Biochemist: The target is a DUF5666 domain-containing protein: MTTPSQIDVSTLREGDVVTVRGKIIEMGKAGPLVSIDTLNPDPSGAFHHSRLDIVSVEPHPLKVGDRVLRGTSEVNIRAIAGEWAWTTWPNSESGAVSRLSDLVRA

The starting minibinder is: MEKYKKTLKEYFTFIGEKDGISLWFSKKTKILAFQNEKGNRRVAEFQEDFEKYKEEIKELFKLVIENYGLSKGKSLEKEFSLKLQ

Structure prediction before any mutation:
């Protein structure tokens, strides 16, 4: 079991919102300068996830077009209504109607 | 194809229709089927109590039709790949 501050980055998906921990490294004239890069305290540059202290994730909701797991099988979501999704197997026009709560992001 | 039409009428119950696409359910096999005017058919398993969720499934069916491209000028015929025997 991991603590709430340990995130399995392999489960992150585009559109997820993450919270990162930063450190105030300087009090500038326009207010505090915060570094969120754990490997390089210089605040410039782009950030790969391995350089960030991600402390929580808000996963995006499932939507039409998502590829998900239904049990052990991958399926594509073709429609959503209420608690239900019409899904199809990859490269197939057939599939299953499942509860959204039974589907896991692939 | 003759097999599919006989099976559909004999073992499936008509549920509803939208834009020339009919929805059917087989209580015996737990299969939802929708079929266009030319008899092309796509299926989905539904393992839960259909009568309990029938109205929700009818609404989901309408959205499937819309999402498969009828609202964008596509024909479900082009998206069905059933091999008729």
């Amino acid at each position: 079991m991991t603590t709430p501050s340990q995130i399995d980055v392999s489960t992150l998906r585009e559109g997820d919102v993450v919270t990162v921990r930063g450190k105030i490294i300087e009090m500038g004239k326009a207010g505090p300068l915060v570094s969120i890069d754990t490997l390089n305290p210089d605040p410039s540059g782009a950030f790969h996830h391995s350089r960030l202290d991600i402390v929580s994730v808000e996963p995006h909701p499932l939507k039409v077009g998502d590829r998900v797991l239904r049990g052990t099988s991958e399926v594509n979501i073709r429609a959503i209504a209420g608690e239900w999704a019409w899904t199809t197997w990859p490269n197939s026009e057939s599939g299953a109607v499942s509860r959204l709560s039974d589907l896991v992001r692939a | 194809m003759e097999k599919y039409k006989k099976t559909l009428k004999e073992y499936f119950t008509f549920i509803g229709e939208k834009d020339g696409i009919s929805l059917w359910f087989s209580k015996k096999t737990k299969i939802l089927a929708f079929q266009n005017e030319k008899g092309n058919r796509r299926v989905a398993e539904f393992q839960e109590d259909f009568e309990k969720y029938k109205e929700e499934i009818k609404e989901l069916f309408k959205l499937v039709i819309e999402n498969y491209g009828l609202s964008k000028g596509k024909s479900l015929e082009k998206e069905f790949s059933l091999k008729l025997q």

Structural biologist: All the structures and binding effects here are computed predictions, not laboratory measurements.

Biochemist: The first design changes binder tyrosine 53 to asparagine and valine 64 to isoleucine. Tyr53 touches target Trp84 and hydrogen-bonds to Arg99; Val64 touches target Ala79 and Trp86. Is it predicted to bind less well than the start?

Structural biologist: No, just as well by prediction, so the start stays. Asn53 still meets target Trp84 and Ile64 meets Trp86. A new hydrogen bond from binder Glu56 to Trp84 may offset the lost contacts.

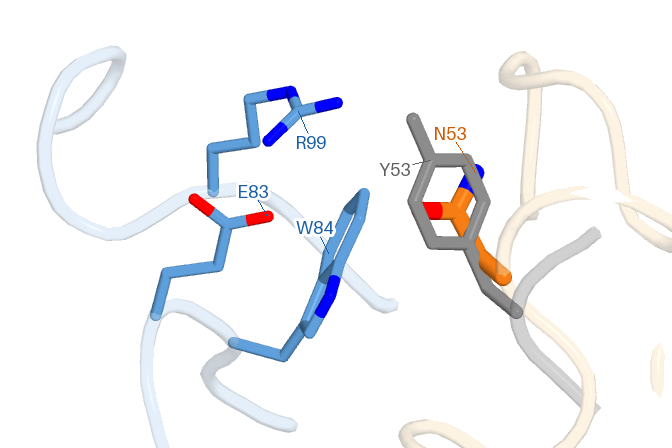
Tyrosine 53 to asparagine near target Trp84 and Arg99, with the old side chain gray, the new orange and the target blue. Here and below, any dashes link polar atoms that lie close in one sampled model; some don't hold up in repeat predictions, and the text doesn't count them.

Biochemist: In the model, does changing arginine 42 to glutamate and tyrosine 53 to lysine leave the target more firmly bound? Binder Arg42 forms a salt bridge with target Glu93.

Structural biologist: No, far less firmly in the prediction, with no reliable placement. Charge repulsion at either position could contribute, but this pair cannot separate them.

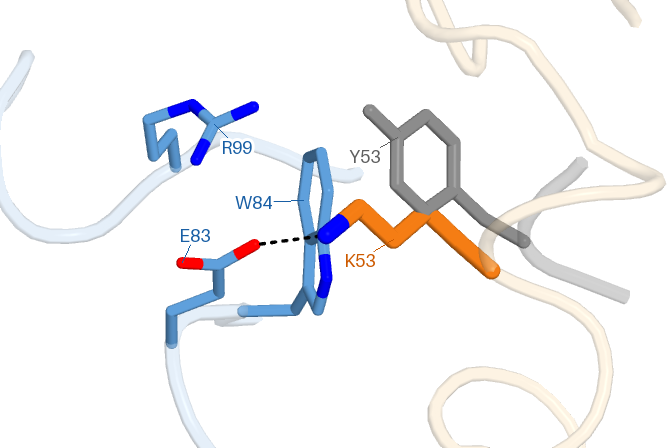
Tyrosine 53 to lysine near target Trp84 and Arg99.

Biochemist: What are arginine 42 to histidine and phenylalanine 80 to tyrosine likely to do? Binder Phe80, in a helix, has no stable target contact.

Structural biologist: Likely nothing. His42 hydrogen-bonds to target Glu93, perhaps standing in for the salt bridge, and Tyr80 stays unengaged.

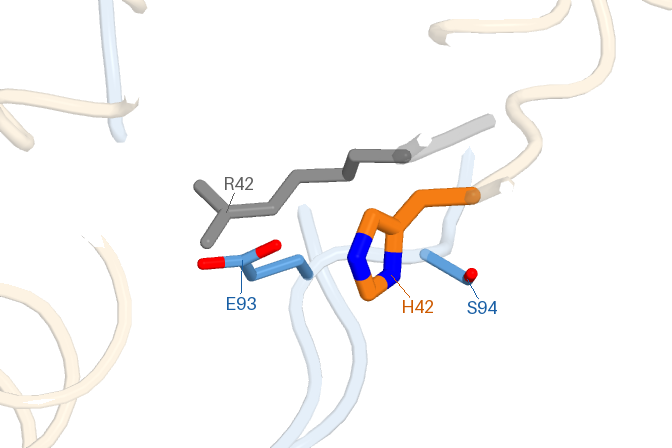
Arginine 42 to histidine near target Glu93 and Ser94.

Biochemist: Do arginine 42 to glycine and tyrosine 53 to phenylalanine, altering the partners of target Glu93 and Arg99, weaken modelled binding?

Structural biologist: Yes, predicted binding is weaker, and the placement is uncertain. Glycine may loosen the binder's strand, and phenylalanine lacks tyrosine's hydrogen-bonding hydroxyl; either could matter.

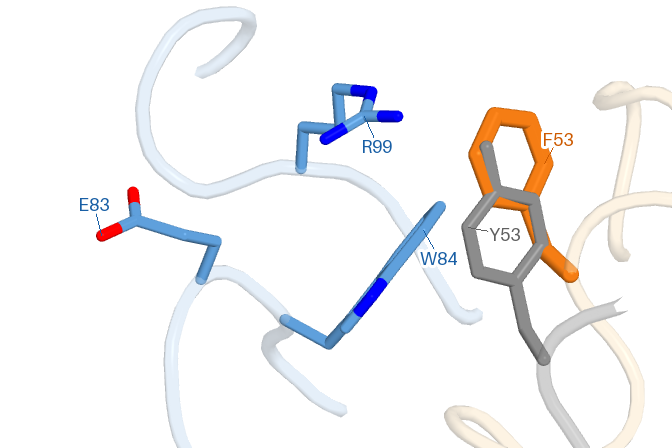
Tyrosine 53 to phenylalanine near target Trp84 and Arg99.

Biochemist: I'm curious whether leucine 32 to alanine with valine 43 to glutamate is expected to give a firmer hold. Binder Leu32 touches target Val97, and binder Val43 pairs backbones with target Gly95.

Structural biologist: No, a far weaker one is predicted, without a dependable pose. Both substitutions remove hydrophobic bulk from strands, possibly unsettling the sheet that meets the target.

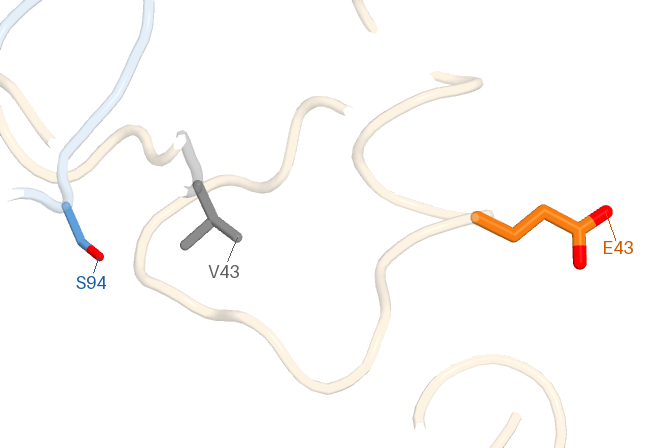
Valine 43 to glutamate, overlaid on the earlier design's pose, near target Ser94.

Biochemist: What should phenylalanine 46 to leucine and phenylalanine 61 to leucine do? The binder's loop residue Phe46 rests against target Trp84 and Val97, while its helical Phe61 grazes target Trp86.

Structural biologist: Likely diminish binding greatly. No trustworthy complex emerges. The rings may fill space that leucine cannot, at the interface or within the binder.

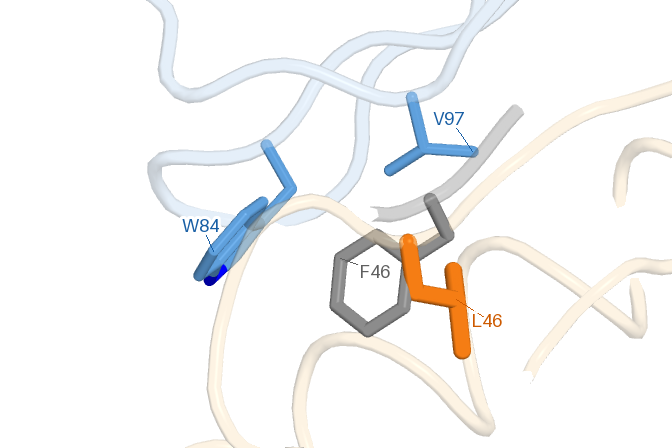
Phenylalanine 46 to leucine near target Trp84 and Val97.

Biochemist: Next come glutamate 45 to glutamine and glutamate 79 to aspartate. Binder Glu45 salt-bridges target Arg70, touches Ala96 and pairs backbones with Gly95 and Val97; binder Glu79 has no lasting contact. Is this expected to bind less well?

Structural biologist: No, just as well in the model, so the start remains. Gln45 loses the salt bridge but keeps the backbone bonds, suggesting the charge is dispensable. Asp79 remains uninvolved.

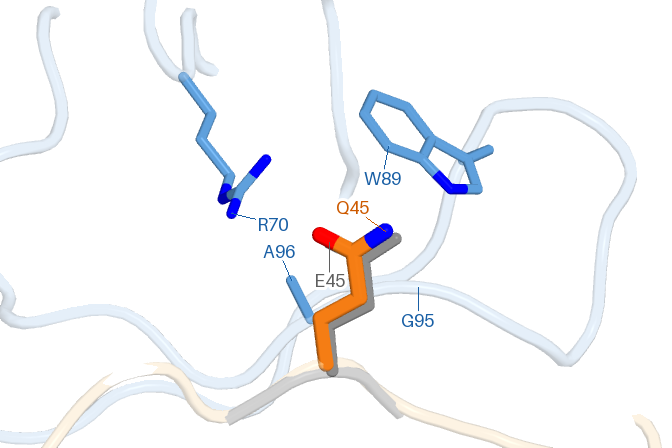
Glutamate 45 to glutamine near target Arg70, Gly95 and Ala96.

Biochemist: Is the target predicted to be held more firmly after changing serine 26 to asparagine and tyrosine 68 to glycine? Binder Ser26 has no regular target partner, and Tyr68, in a loop, leans on target Arg78.

Structural biologist: Yes, more firmly by prediction, making this the best design so far. Gly68 hydrogen-bonds to Arg78 through its backbone, binder Glu59 reaches target Ala81, and Asn26 stays unengaged. A more flexible loop may help, though neither substitution is tested alone.

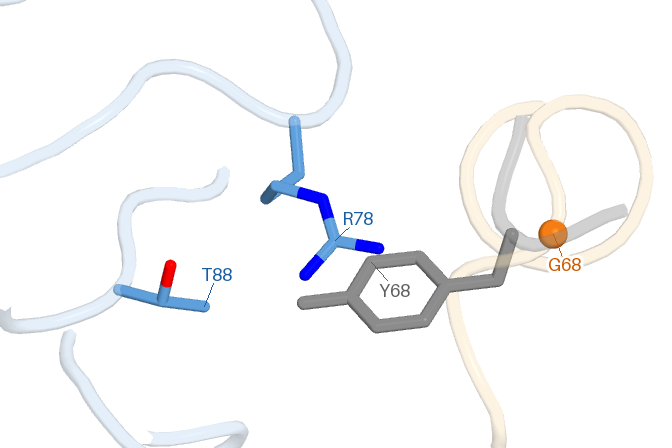
Tyrosine 68 to glycine near target Arg78 and Thr88.

Biochemist: On that design, what are glutamate 45 to asparagine and leucine 60 to valine likely to do? Glu45 pairs with the target backbone, and the binder's helical Leu60 nestles among target Ala79, Ile80, Ala81, Trp84, Ala85, Trp86 and Val97.

Structural biologist: Likely diminish binding sharply, with no clear docking. Valine may underfill that hydrophobic patch, and asparagine generally suits strands poorly, so either could be responsible.

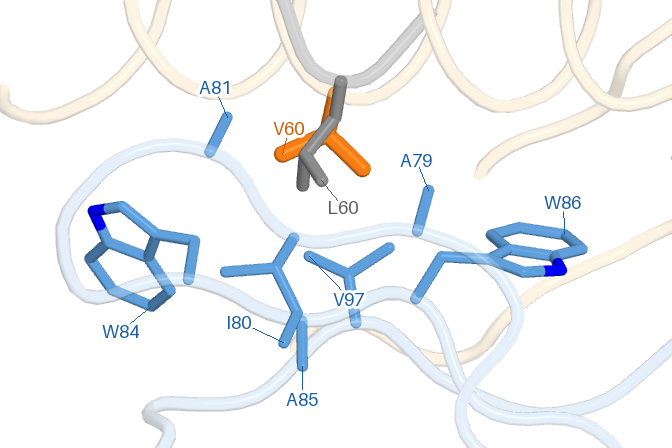
Leucine 60 to valine near target Ala79, Trp84, Trp86 and Val97.

Biochemist: Is arginine 42 to glutamate alone, at the salt bridge to target Glu93, expected to bind less well than the best design so far?

Structural biologist: No, it is predicted to bind just as well, and is not kept. Glu42 still touches Glu93 and forms a salt bridge with target Arg78 instead. That points toward Lys53 as the trouble in the earlier pair, although the background differs.

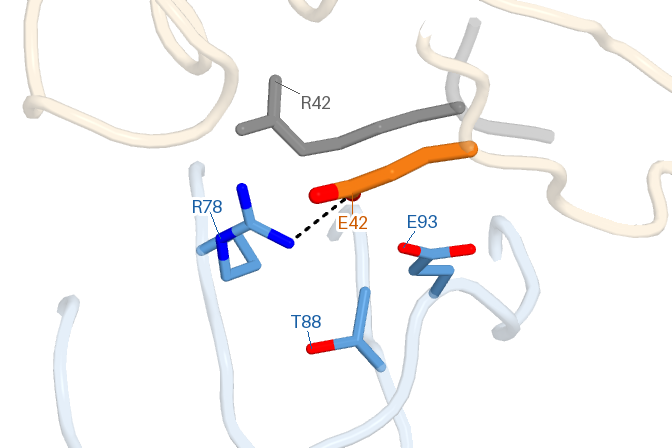
Arginine 42 to glutamate near target Arg78 and Glu93.

Biochemist: I'm curious whether tyrosine 53 to valine, replacing the ring against target Trp84 and Arg99, tightens the predicted hold.

Structural biologist: No, the computed hold is far looser, with no convincing pose. Valine branches close to the backbone, which may disturb this helix, and its side chain cannot hydrogen-bond. Size alone seems an unlikely cause, since asparagine is tolerated alongside Ile64.

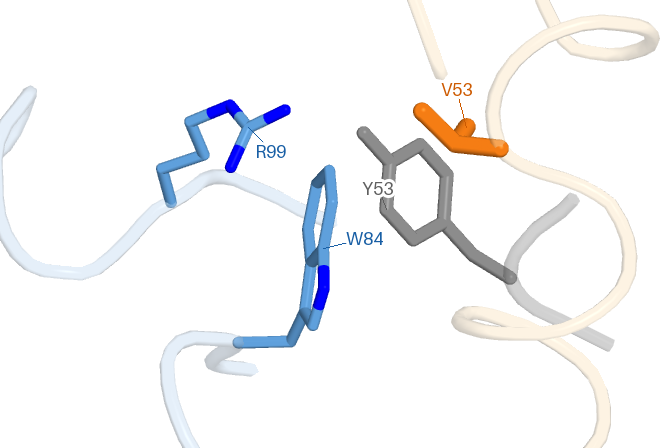
Tyrosine 53 to valine near target Trp84 and Arg99.

Biochemist: What's leucine 63 to alanine likely to do? Leu63, on the same binder helix, touches target Ala81.

Structural biologist: Likely enhance binding, and it is carried forward. Ala63 only brushes target Ala79 and Ile80, while binder Leu32 and Glu59 lose contact with target Trp86 and Ala81, respectively. The contacts don't explain the gain.

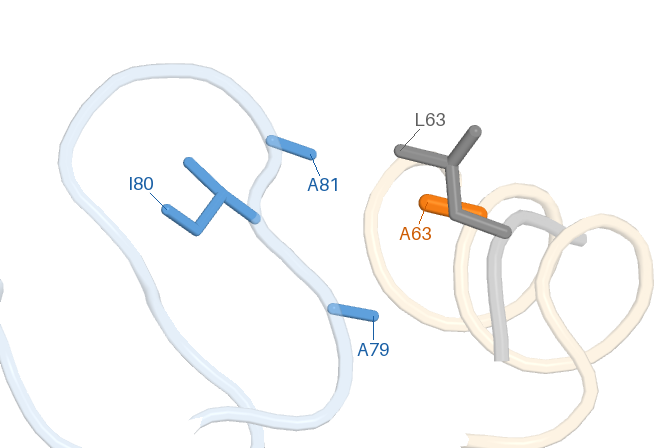
Leucine 63 to alanine near target Ala79, Ile80 and Ala81.

Biochemist: Does glutamate 45 to tryptophan, replacing the partner of target Arg70, weaken predicted binding?

Structural biologist: No, modelled binding is about equal, so Glu45 stays. Trp45 gives up the salt bridge but retains the contacts with target Gly95, Ala96 and Val97, again suggesting that the backbone matters most here.

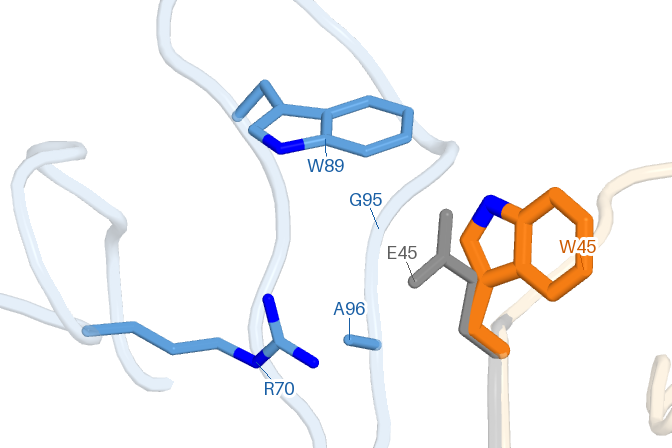
Glutamate 45 to tryptophan near target Arg70, Trp89 and Ala96.

Biochemist: Are alanine 44 to glutamate and glutamate 45 to arginine expected to secure the target more firmly? Both original binder residues touch target Ala96.

Structural biologist: No, far less firmly by prediction, and the binder has no settled position. Glu44 may bury a charge near target Trp86, or Arg45 may repel target Arg70.

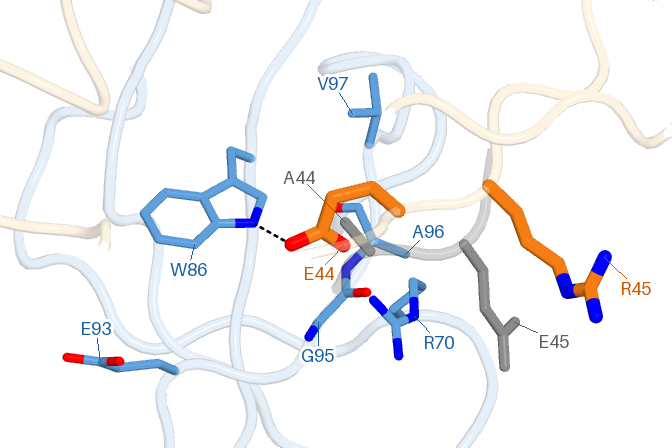
Alanine 44 to glutamate and glutamate 45 to arginine near target Arg70, Trp86 and Ala96.

Biochemist: What should arginine 42 to lysine do, opposite target Glu93?

Structural biologist: Likely nothing. Lys42 lies against Glu93 without a salt bridge, so that bridge appears optional.

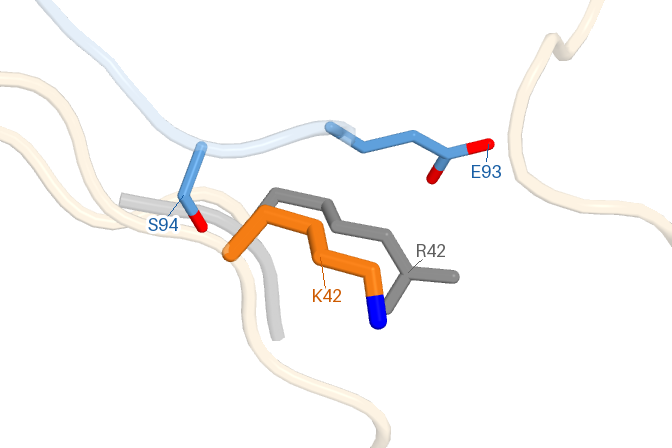
Arginine 42 to lysine near target Glu93 and Ser94.

Biochemist: Back beside target Ala96, is alanine 44 to leucine with glutamate 45 to tyrosine expected to bind less well?

Structural biologist: No, just as well in the prediction. Leu44 touches target Trp86, Gly95 and Ala96, and Tyr45 reaches target Trp89 while keeping the backbone pairing. The strand seems to accommodate uncharged bulk without benefiting, and neither substitution is kept.

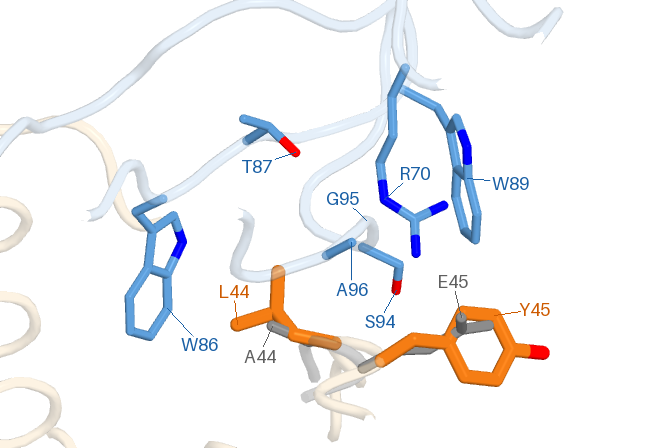
Alanine 44 to leucine and glutamate 45 to tyrosine near target Trp86, Trp89 and Ala96.

Biochemist: I wonder whether leucine 32 to valine with glutamate 48 to asparagine is predicted to bind more firmly. Binder Leu32 touches target Val97; Glu48, in a binder loop, touches target Trp84 and salt-bridges Arg99, close to the like-charged Asp102.

Structural biologist: No, less firmly, as modelled. Val32 no longer reaches the target consistently, and Asn48 keeps Trp84 but loses the salt bridge. Either loss might outweigh any relief from repulsion.

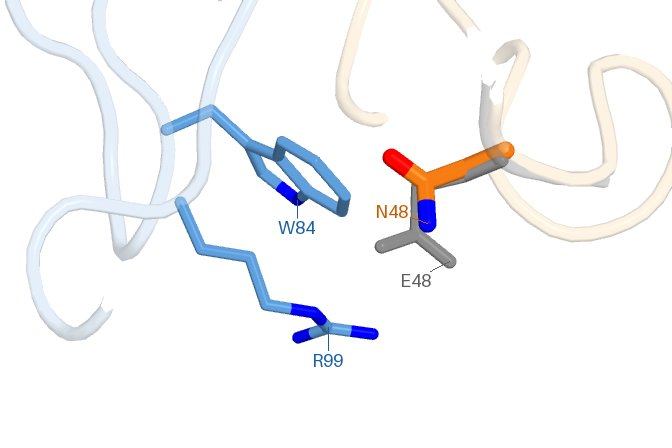
Glutamate 48 to asparagine near target Trp84 and Arg99.

Biochemist: What are phenylalanine 34 to threonine and arginine 41 to phenylalanine likely to do? Both lie in binder strands, where Phe34 skims target Trp86 and Arg41 has no persistent contact.

Structural biologist: Likely enhance binding, and both are kept. Thr34 and binder Phe61 now press against Trp86, and binder Ile57 meets target Trp84, while Phe41 finds no target partner. The helix may seat more closely, but the credit belongs to the pair.

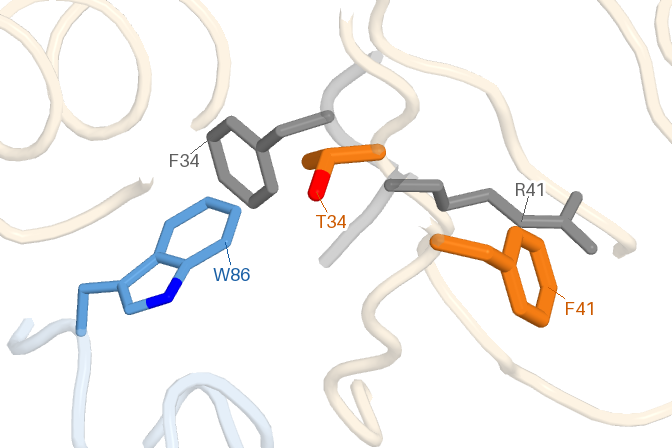
Phenylalanine 34 to threonine and arginine 41 to phenylalanine, shown with target Trp86.

Biochemist: Is leucine 60 to methionine, in the hydrophobic patch around target Trp84, Trp86 and Val97, expected to bind less well?

Structural biologist: Yes, far less well by prediction. Met60 keeps most neighbours but loses target Val97, and binder Ile57 leaves Trp84. Leucine's particular shape seems to matter beyond its hydrophobicity.

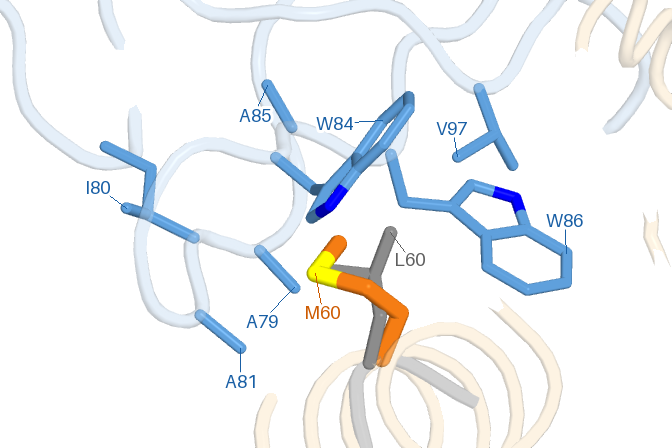
Leucine 60 to methionine near target Trp84, Trp86 and Val97.

Biochemist: Which design is best overall?

Structural biologist: The one combining serine 26 to asparagine, phenylalanine 34 to threonine, arginine 41 to phenylalanine, leucine 63 to alanine and tyrosine 68 to glycine. It is predicted to bind far better than the start, with a confidently modelled interface.

Its sequence is: MEKYKKTLKEYFTFIGEKDGISLWFNKKTKILATQNEKGNFRVAEFQEDFEKYKEEIKELFKAVIENGGLSKGKSLEKEFSLKLQ

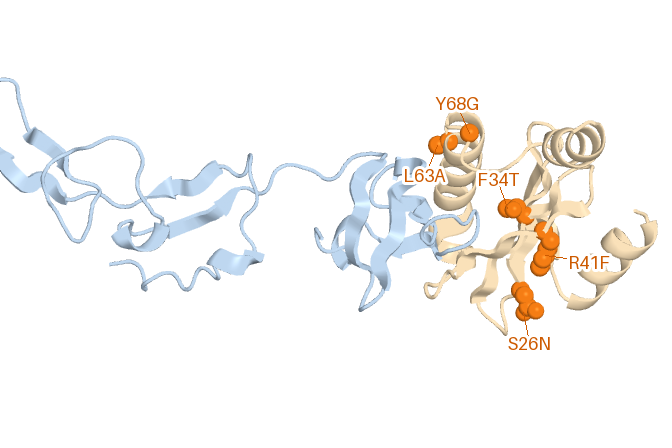
The final complex, with the target pale blue, the binder pale orange and side chains that differ from the start as orange spheres.

Biochemist: What does this target want from a binder?

Structural biologist: The predictions favor a close hydrophobic fit over target Trp84, Trp86 and Val97. On the binder, that means leucine at 60, supported by Ile57, Phe61 and Val64, and probably Leu32 and Phe46. They also favor tyrosine at 53, perhaps helped by Glu48 opposite target Arg99, and a small alanine at 63. Gly68 with Asn26, and Thr34 with Phe41, are supported only as pairs.

The other anchor is backbone pairing of binder positions 43 and 45 with target Gly95 and Val97. Binder positions 42 and 45 accept varied side chains, and their salt bridges look optional. The predictions argue against methionine at 60 and valine at 53. Less certainly, because the evidence comes from paired substitutions, they discourage valine at 60, lysine at 53, glycine at 42, glutamate at 43 or 44, and shrinking the side chains at 32, 46 or 61.